# Minibinder variants against a DUF2288 domain-containing protein

The target was a DUF2288 domain-containing protein from Gammaproteobacteria.

Target sequence: MTIRTDKENTVSLTDKLNLETARIHWREIERFFAAGKAIFVAPSLDLIAVATVLHEDNAAQLRTWMETSQVNAVTDDQAKEFAETDAELWALVLAPWVLVQPATPA

Starting binder sequence: QSVLELFLAAHRAETAEERLRYLREILERYRENRGDYIGRFVLQNAARYLFMLIREDPEAAEEYRELRRRIREALQ

Modelled complex:
């Protein structure tokens, strides 16, 4: 199922995602966390791959990652840790989501 | 309308009544198909959003709180 805007985007999803990954601090992400839009992605995974799975409704792959705690909604405990350290995260926007991945593996 | 489109619509809704209607629909679809991990994923995020709404829209807080409770029960 395709995420749509009022104006149809002609840029492919992959091209859009490749252009939009940024390194940012948690304080920039916190409002998305509060709105239920912040998604944790383990450092071992590729942000583009995760975004693609979400975009394509690939429930089987998402299930695997959720069952191994590699992809989940950012938890309260994670948000607290990120806030205390003002963590730097790789961030990728795929509406409604902001996917965030620790920039330095733990 | 997919569960992702319903979640987006809830965020764009201008009234609590509309917002609750969308979020309730997501929950009801999940209750009818517990194997839908996309729906499950969206509900985890919806529970966080409802927690924010309780504080940001106190006139509907009791309805948001009740729906959040139902979502958390369904995810167990």
């Amino acid at each position: 199922m395709t995420i749509r805007t009022d104006k149809e985007n002609t840029v492919s999803l992959t091209d859009k995602l490749n252009l939009e990954t940024a390194r940012i601090h948690w304080r920039e992400i916190e409002r998305f966390f509060a709105a239920g839009k912040a998604i944790f992605v383990a450092p071992s995974l590729d942000l583009i791959a995760v975004a693609t799975v979400l975009h394509e409704d690939n429930a089987a792959q998402l299930r695997t990652w959720m069952e191994t705690s590699q992809v989940n909604a950012v938890t309260d405990d994670q948000a607290k840790e990120f806030a205390e350290t003002d963590a730097e995260l790789w961030a990728l926007v795929l509406a409604p989501w902001v996917l965030v991945q620790p920039a330095t593996p733990a | 309308q997919s569960v992702l489109e319903l979640f987006l619509a809830a965020h764009r809704a201008e009234t609590a009544e509309e917002r609750l209607r969308y979020l309730r629909e997501i929950l009801e679809r999940y209750r009818e198909n517990r194997g839908d991990y996309i729906g499950r994923f969206v509900l985890q995020n919806a529970a966080r959003y409802l927690f924010m709404l309780i504080r940001e829209d106190p006139e509907a807080a009791e309805e948001y709180r009740e729906l959040r409770r139902r979502i958390r029960e369904a995810l167990q």

Nothing was measured experimentally: the structures were predicted, and each effect was judged from the computed interface.

## Trial 1: Y37→F

Y37→F, in binder helix 3, gave a predicted loss of binding and was dropped. The tyrosine had rested against R63 and M66 on a target helix, whereas the variant could not be placed reliably. Phenylalanine lacks only the hydroxyl, so that polar tip probably mattered here.

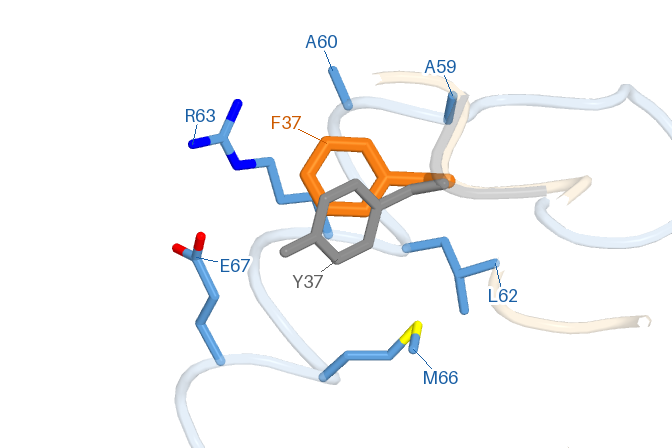
Y37→F overlaid on the parent pose, with the old side chain gray, the new one orange and target residues, including R63, M66 and E67, blue. Only one of the repeated predictions is pictured each time, with dashes for its possible hydrogen bonds; the text counts only contacts that most of the models share.

## Trial 2: R48→F

Predicted binding was greatly reduced by R48→F in helix 3, and the parent sequence was kept. The arginine had lain along target F33, A34 and G36 and formed a salt bridge with target D76. The variant had no dependable pose, plausibly because an uncharged ring could not pair with the aspartate.

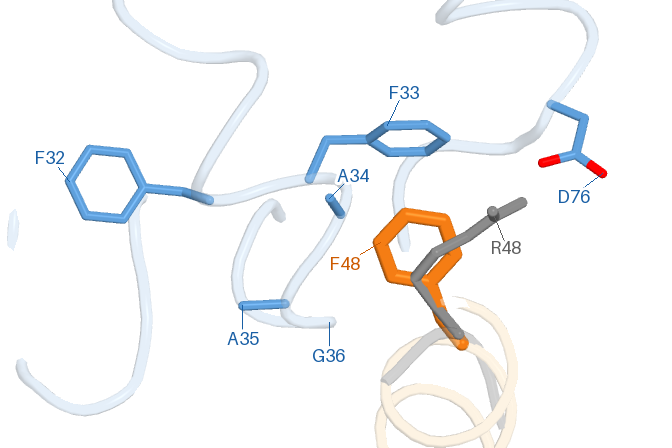
R48→F overlaid on the parent pose, near target F33, A34, G36 and D76.

## Trial 3: R48→Y

R48→Y produced a large predicted loss, so arginine stayed. The model found no convincing arrangement for this complex. A hydroxyl on the ring apparently could not substitute for the flexible, positively charged side chain that had reached target D76.

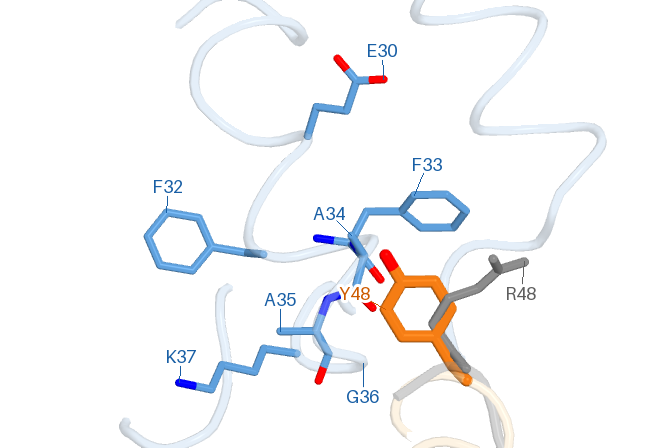
R48→Y overlaid on the parent pose, near target F33, A34 and G36.

## Trial 4: L4→V

L4→V, in helix 1, was expected to enhance affinity greatly, and the variant became the parent sequence. Like leucine, valine sat against target P96 and W97. Elsewhere, binder F7 gained contact with target G36, while binder R40 lost target M66. The shorter side chain may have let helix 1 settle more comfortably while still covering the nonpolar proline and tryptophan rings.

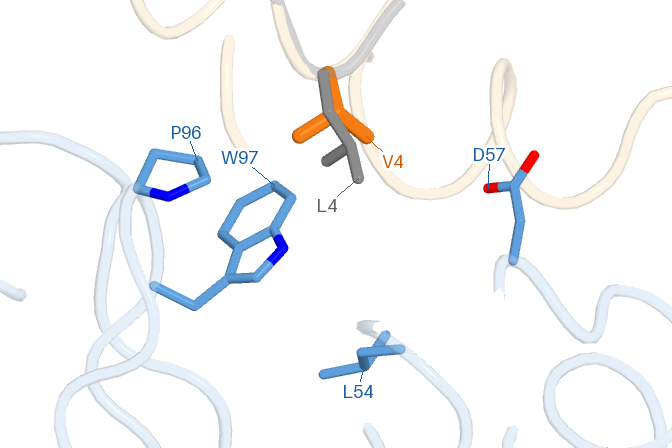
L4→V beside target L54, D57, P96 and W97.

## Trial 5: N45→Y

With N45→Y in helix 3, predicted binding fell sharply, and the mutation was discarded. Asparagine had fitted against target G36 and W97, but the tyrosine variant's placement was uncertain. Glycine allows a partner to approach the backbone closely, which may have left too little room for a ring.

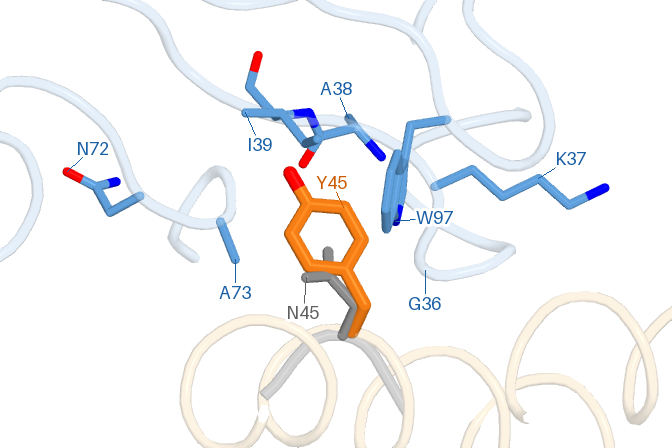
N45→Y among target G36, K37, I39, A73 and W97.

## Trial 6: Y37→K

Y37→K led to a large predicted loss and was not kept. No trustworthy pose emerged to compare with tyrosine's packing against target R63 and M66. Lysine removed the broad aromatic surface and would have brought a positive charge near that arginine, and either change could have been unfavorable.

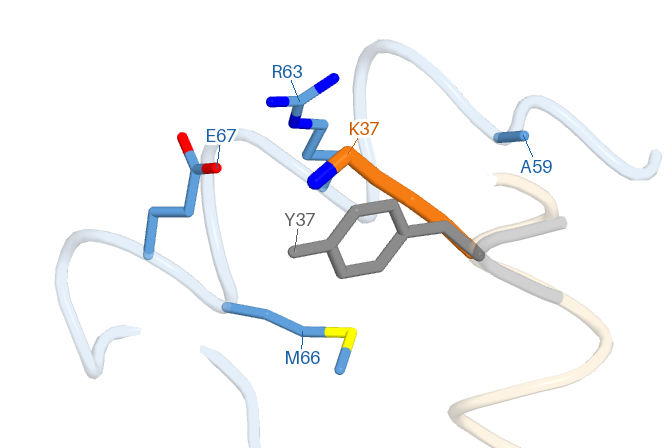
Y37→K overlaid on the parent pose, near target R63, M66 and E67.

## Trial 7: L8→E

Predicted binding was improved by L8→E in helix 1, which joined V4 in the parent sequence. Glutamate retained leucine's contact with target P96. Binder R40 regained target M66, while binder F7 lost target P96 and binder M52 lost target A35. These shifts did not clearly explain the gain. Possibly the glutamate's methylene groups sufficed to cover the proline while its charged end faced water.

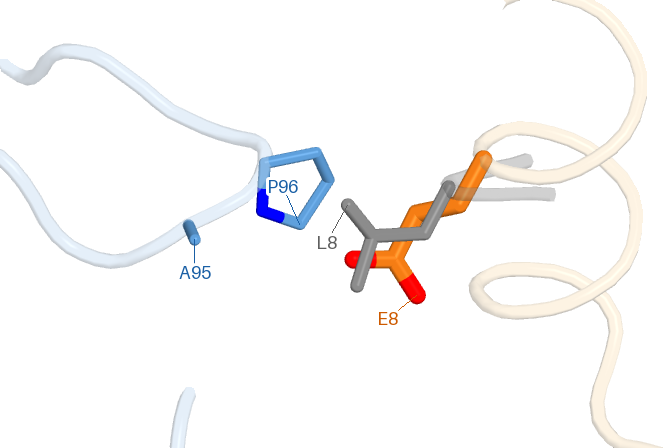
L8→E beside target A95 and P96.

## Trial 8: I38→V

I38→V, in helix 3, left predicted binding essentially unchanged, and isoleucine was retained. It had touched target D57 and A59, whereas valine, one carbon smaller, reached only A59. The contact between a nonpolar side chain and the aspartate therefore seemed to contribute little.

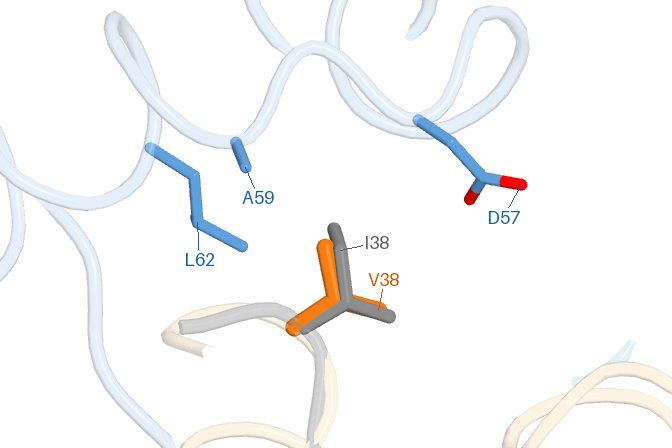
I38→V beside target D57, A59 and L62.

## Trial 9: V42→K

V42→K, in helix 3, was expected to reduce affinity severely and was set aside. Valine had leaned on target W97, and the lysine variant could not be positioned with confidence. A long, charged side chain was probably hard to accommodate where a compact hydrophobic one had met the indole ring.

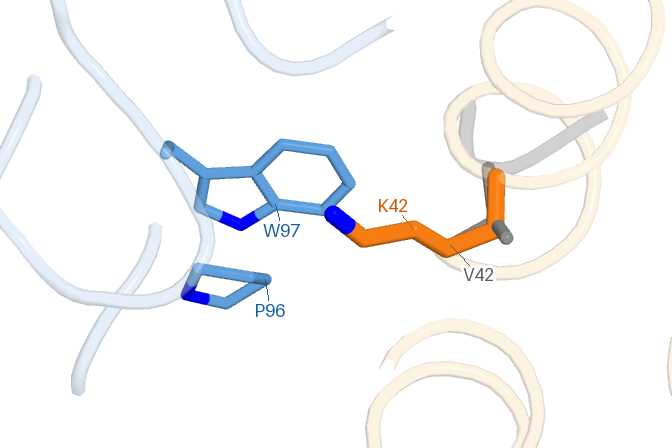
V42→K overlaid on the parent pose, near target P96 and W97.

## Trial 10: N45→Y

N45→Y, now made in the parent sequence carrying E8, again gave a large predicted loss and was rejected. Asparagine's fit against target G36 and W97 gave way to an unreliable model of the complex. The change in helix 1 had evidently not made tyrosine acceptable here.

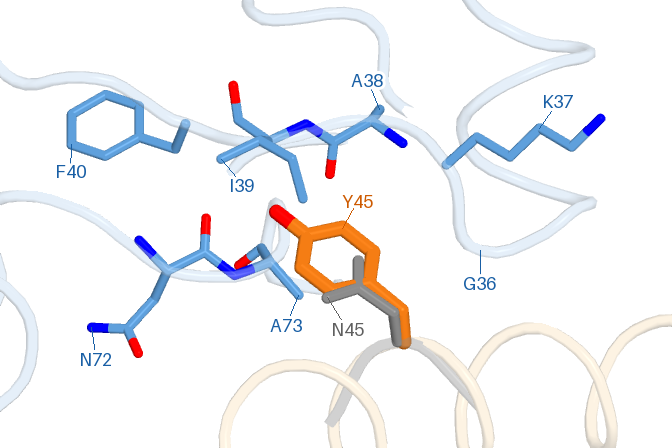
N45→Y overlaid on the parent pose, near target G36, K37, I39 and A73.

## Trial 11: Y49→K

Y49→K, in helix 3, strongly reduced predicted binding, leaving the parent sequence as it was. Tyrosine had covered target A35, while the variant's binding mode was unresolved. The alanine's methyl group likely suited a flat ring better than a flexible, charged chain.

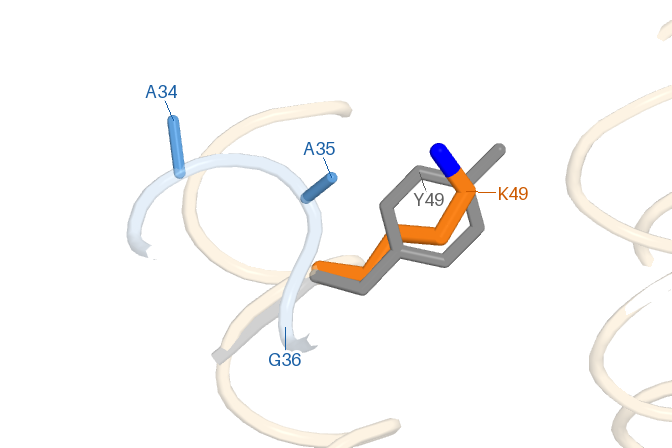
Y49→K beside target A34, A35 and G36.

## Trial 12: Y49→F

After Y49→F, predicted binding was about the same, and the mutation was not adopted. Phenylalanine preserved the contact with target A35, which binder M52 also touched again. Together with the lysine result, this suggested that the ring mattered at binder position 49 and the hydroxyl was dispensable.

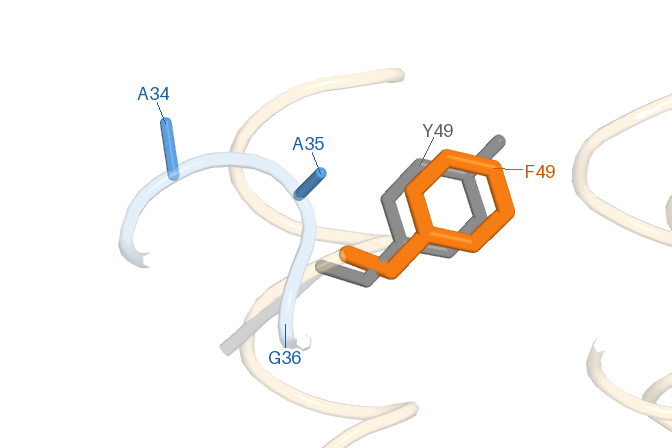
Y49→F beside target A34, A35 and G36.

## Trial 13: V42→L

V42→L caused a large predicted loss, so valine stayed. Leucine still met target W97, but binder F7 and N45 both lost that tryptophan. F7 also left target G36 and picked up target P96, while binder I38 reached target L62 and binder F41 reached target V71. The larger side chain seemed to displace its neighbors from W97, a cost the new contacts did not offset.

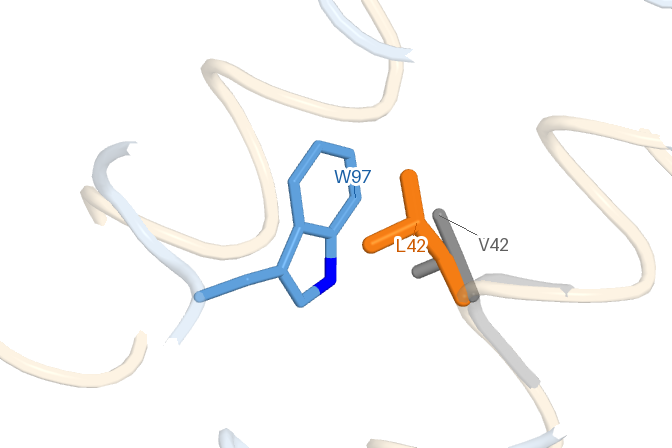
V42→L beside target W97.

## Trial 14: F41→E

Predicted binding dropped steeply with F41→E in helix 3, and the variant was discarded. Phenylalanine had occupied a hydrophobic patch formed by target I39, L54, L62, M66 and W97. Glutamate yielded no credible pose, consistent with the cost of stripping water from a carboxylate and burying it among nonpolar groups.

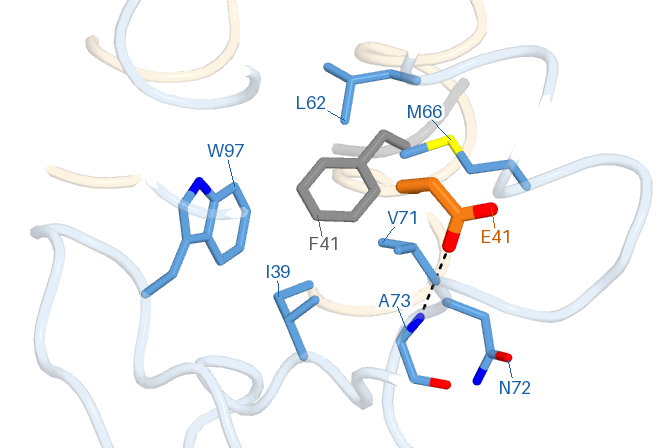
F41→E among target I39, L62, M66 and W97.

## Trial 15: N45→F

N45→F was expected to reduce affinity greatly and was not carried forward. The ring kept asparagine's contacts with target G36 and W97 and added target K37, I39 and A73, while binder M52 regained target A35. The wider contact did not explain the loss. Since tyrosine had also fared badly, aromatic bulk or removal of the amide was the likelier cause.

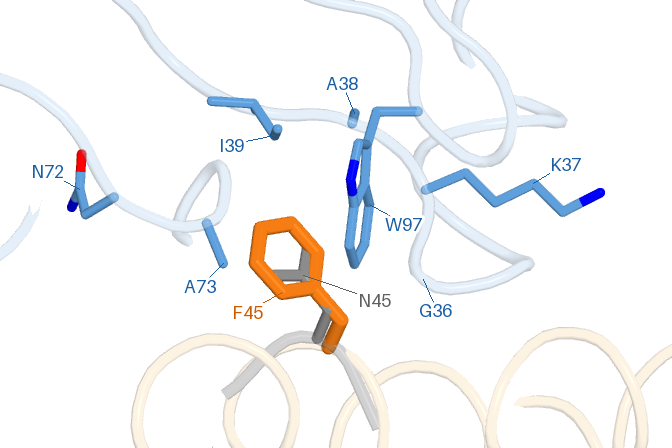
N45→F among target G36, K37, I39, A73 and W97.

## Trial 16: F41→L

F41→L brought a large predicted gain and entered the parent sequence alongside V4 and E8. Leucine kept target I39, L62 and M66, gave up L54 and W97, and reached N72. Binder Y37 gained target E67, binder I38 gained target L62, and binder Q44 formed a hydrogen bond to the backbone of target A73. Unlike glutamate, leucine preserved the hydrophobic character, and its smaller size may have let helix 3 seat more closely.

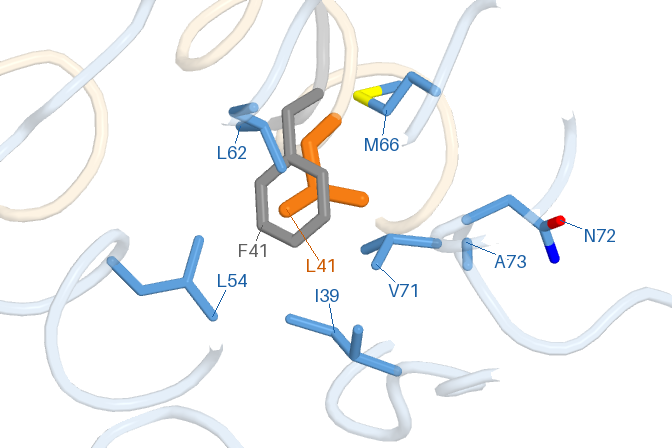
F41→L among target I39, L54, L62, M66, N72 and A73.

## Trial 17: Y49→F

In the parent sequence carrying L41, Y49→F left predicted binding effectively unchanged, and tyrosine was kept. Either ring covered target A35, and binder N45 lost its contact with target A73 at no evident cost. The hydroxyl again appeared unnecessary.

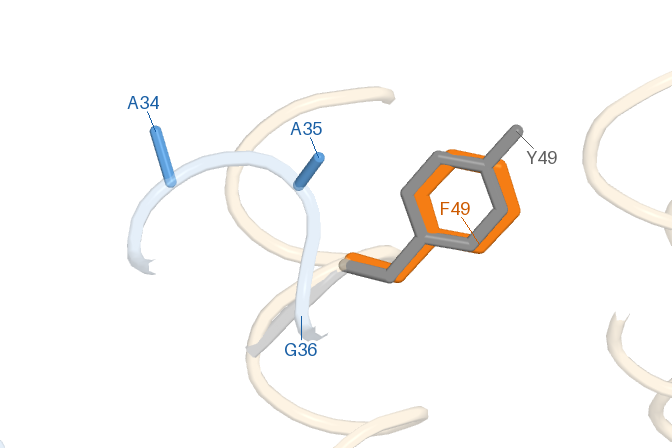
Y49→F next to target A34, A35 and G36.

## Trial 18: Y37→K

Y37→K, repeated in the parent sequence carrying L41, gave a large predicted loss and was rejected. Tyrosine had contacted target L62, R63, M66 and E67, with a hydrogen bond to E67. Lysine kept the others but lost E67, despite their opposite charges. Binder V4 also lost target W97, and binder I38 lost target D57 and A59. Given the earlier loss with phenylalanine, both ring and hydroxyl probably helped hold the binder in place.

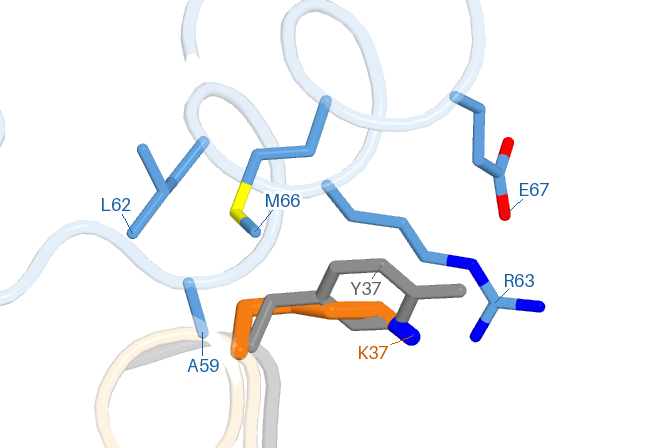
Y37→K beside target L62, R63, M66 and E67.

## The best design

The best design combined L4→V, L8→E and F41→L. Its interface was modelled with confidence, and its predicted binding was greatly improved over the starting sequence.

Final binder sequence: QSVVELFEAAHRAETAEERLRYLREILERYRENRGDYIGRLVLQNAARYLFMLIREDPEAAEEYRELRRRIREALQ

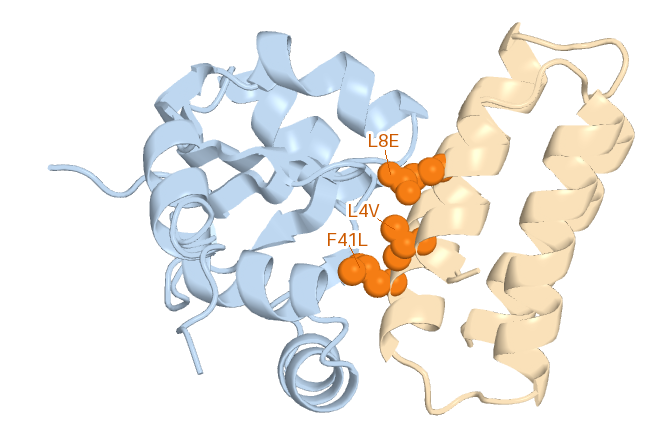
The final complex, with the target pale blue, the binder pale orange and the mutated side chains V4, E8 and L41 as orange spheres.

## What this target wants from a binder

Binder helix 3 carried most of the modelled interface. The predictions favored modest hydrophobic side chains at its center: L41 against target I39, L62 and M66, and V42 against target W97. Around them, they favored binder Y37 for packing and hydrogen bonding to target E67, compact N45 beside target G36, and R48 paired with target D76. Binder position 49 accepted tyrosine or phenylalanine over target A35, and position 38 tolerated valine in the one background tested.

On helix 1, the predictions preferred V4 against target P96 and W97, and E8 beside P96, over leucine at either site. Binder H11 and Q44 supplied hydrogen bonds to the target backbone, but neither was varied.

The predictions argued against glutamate at binder position 41, lysine at 37, 42 or 49, aromatic rings at 45 or 48, and even the conservative changes Y37→F and V42→L. Overall, they favored side chains sized to fit the surface over larger ones that simply touched more of it.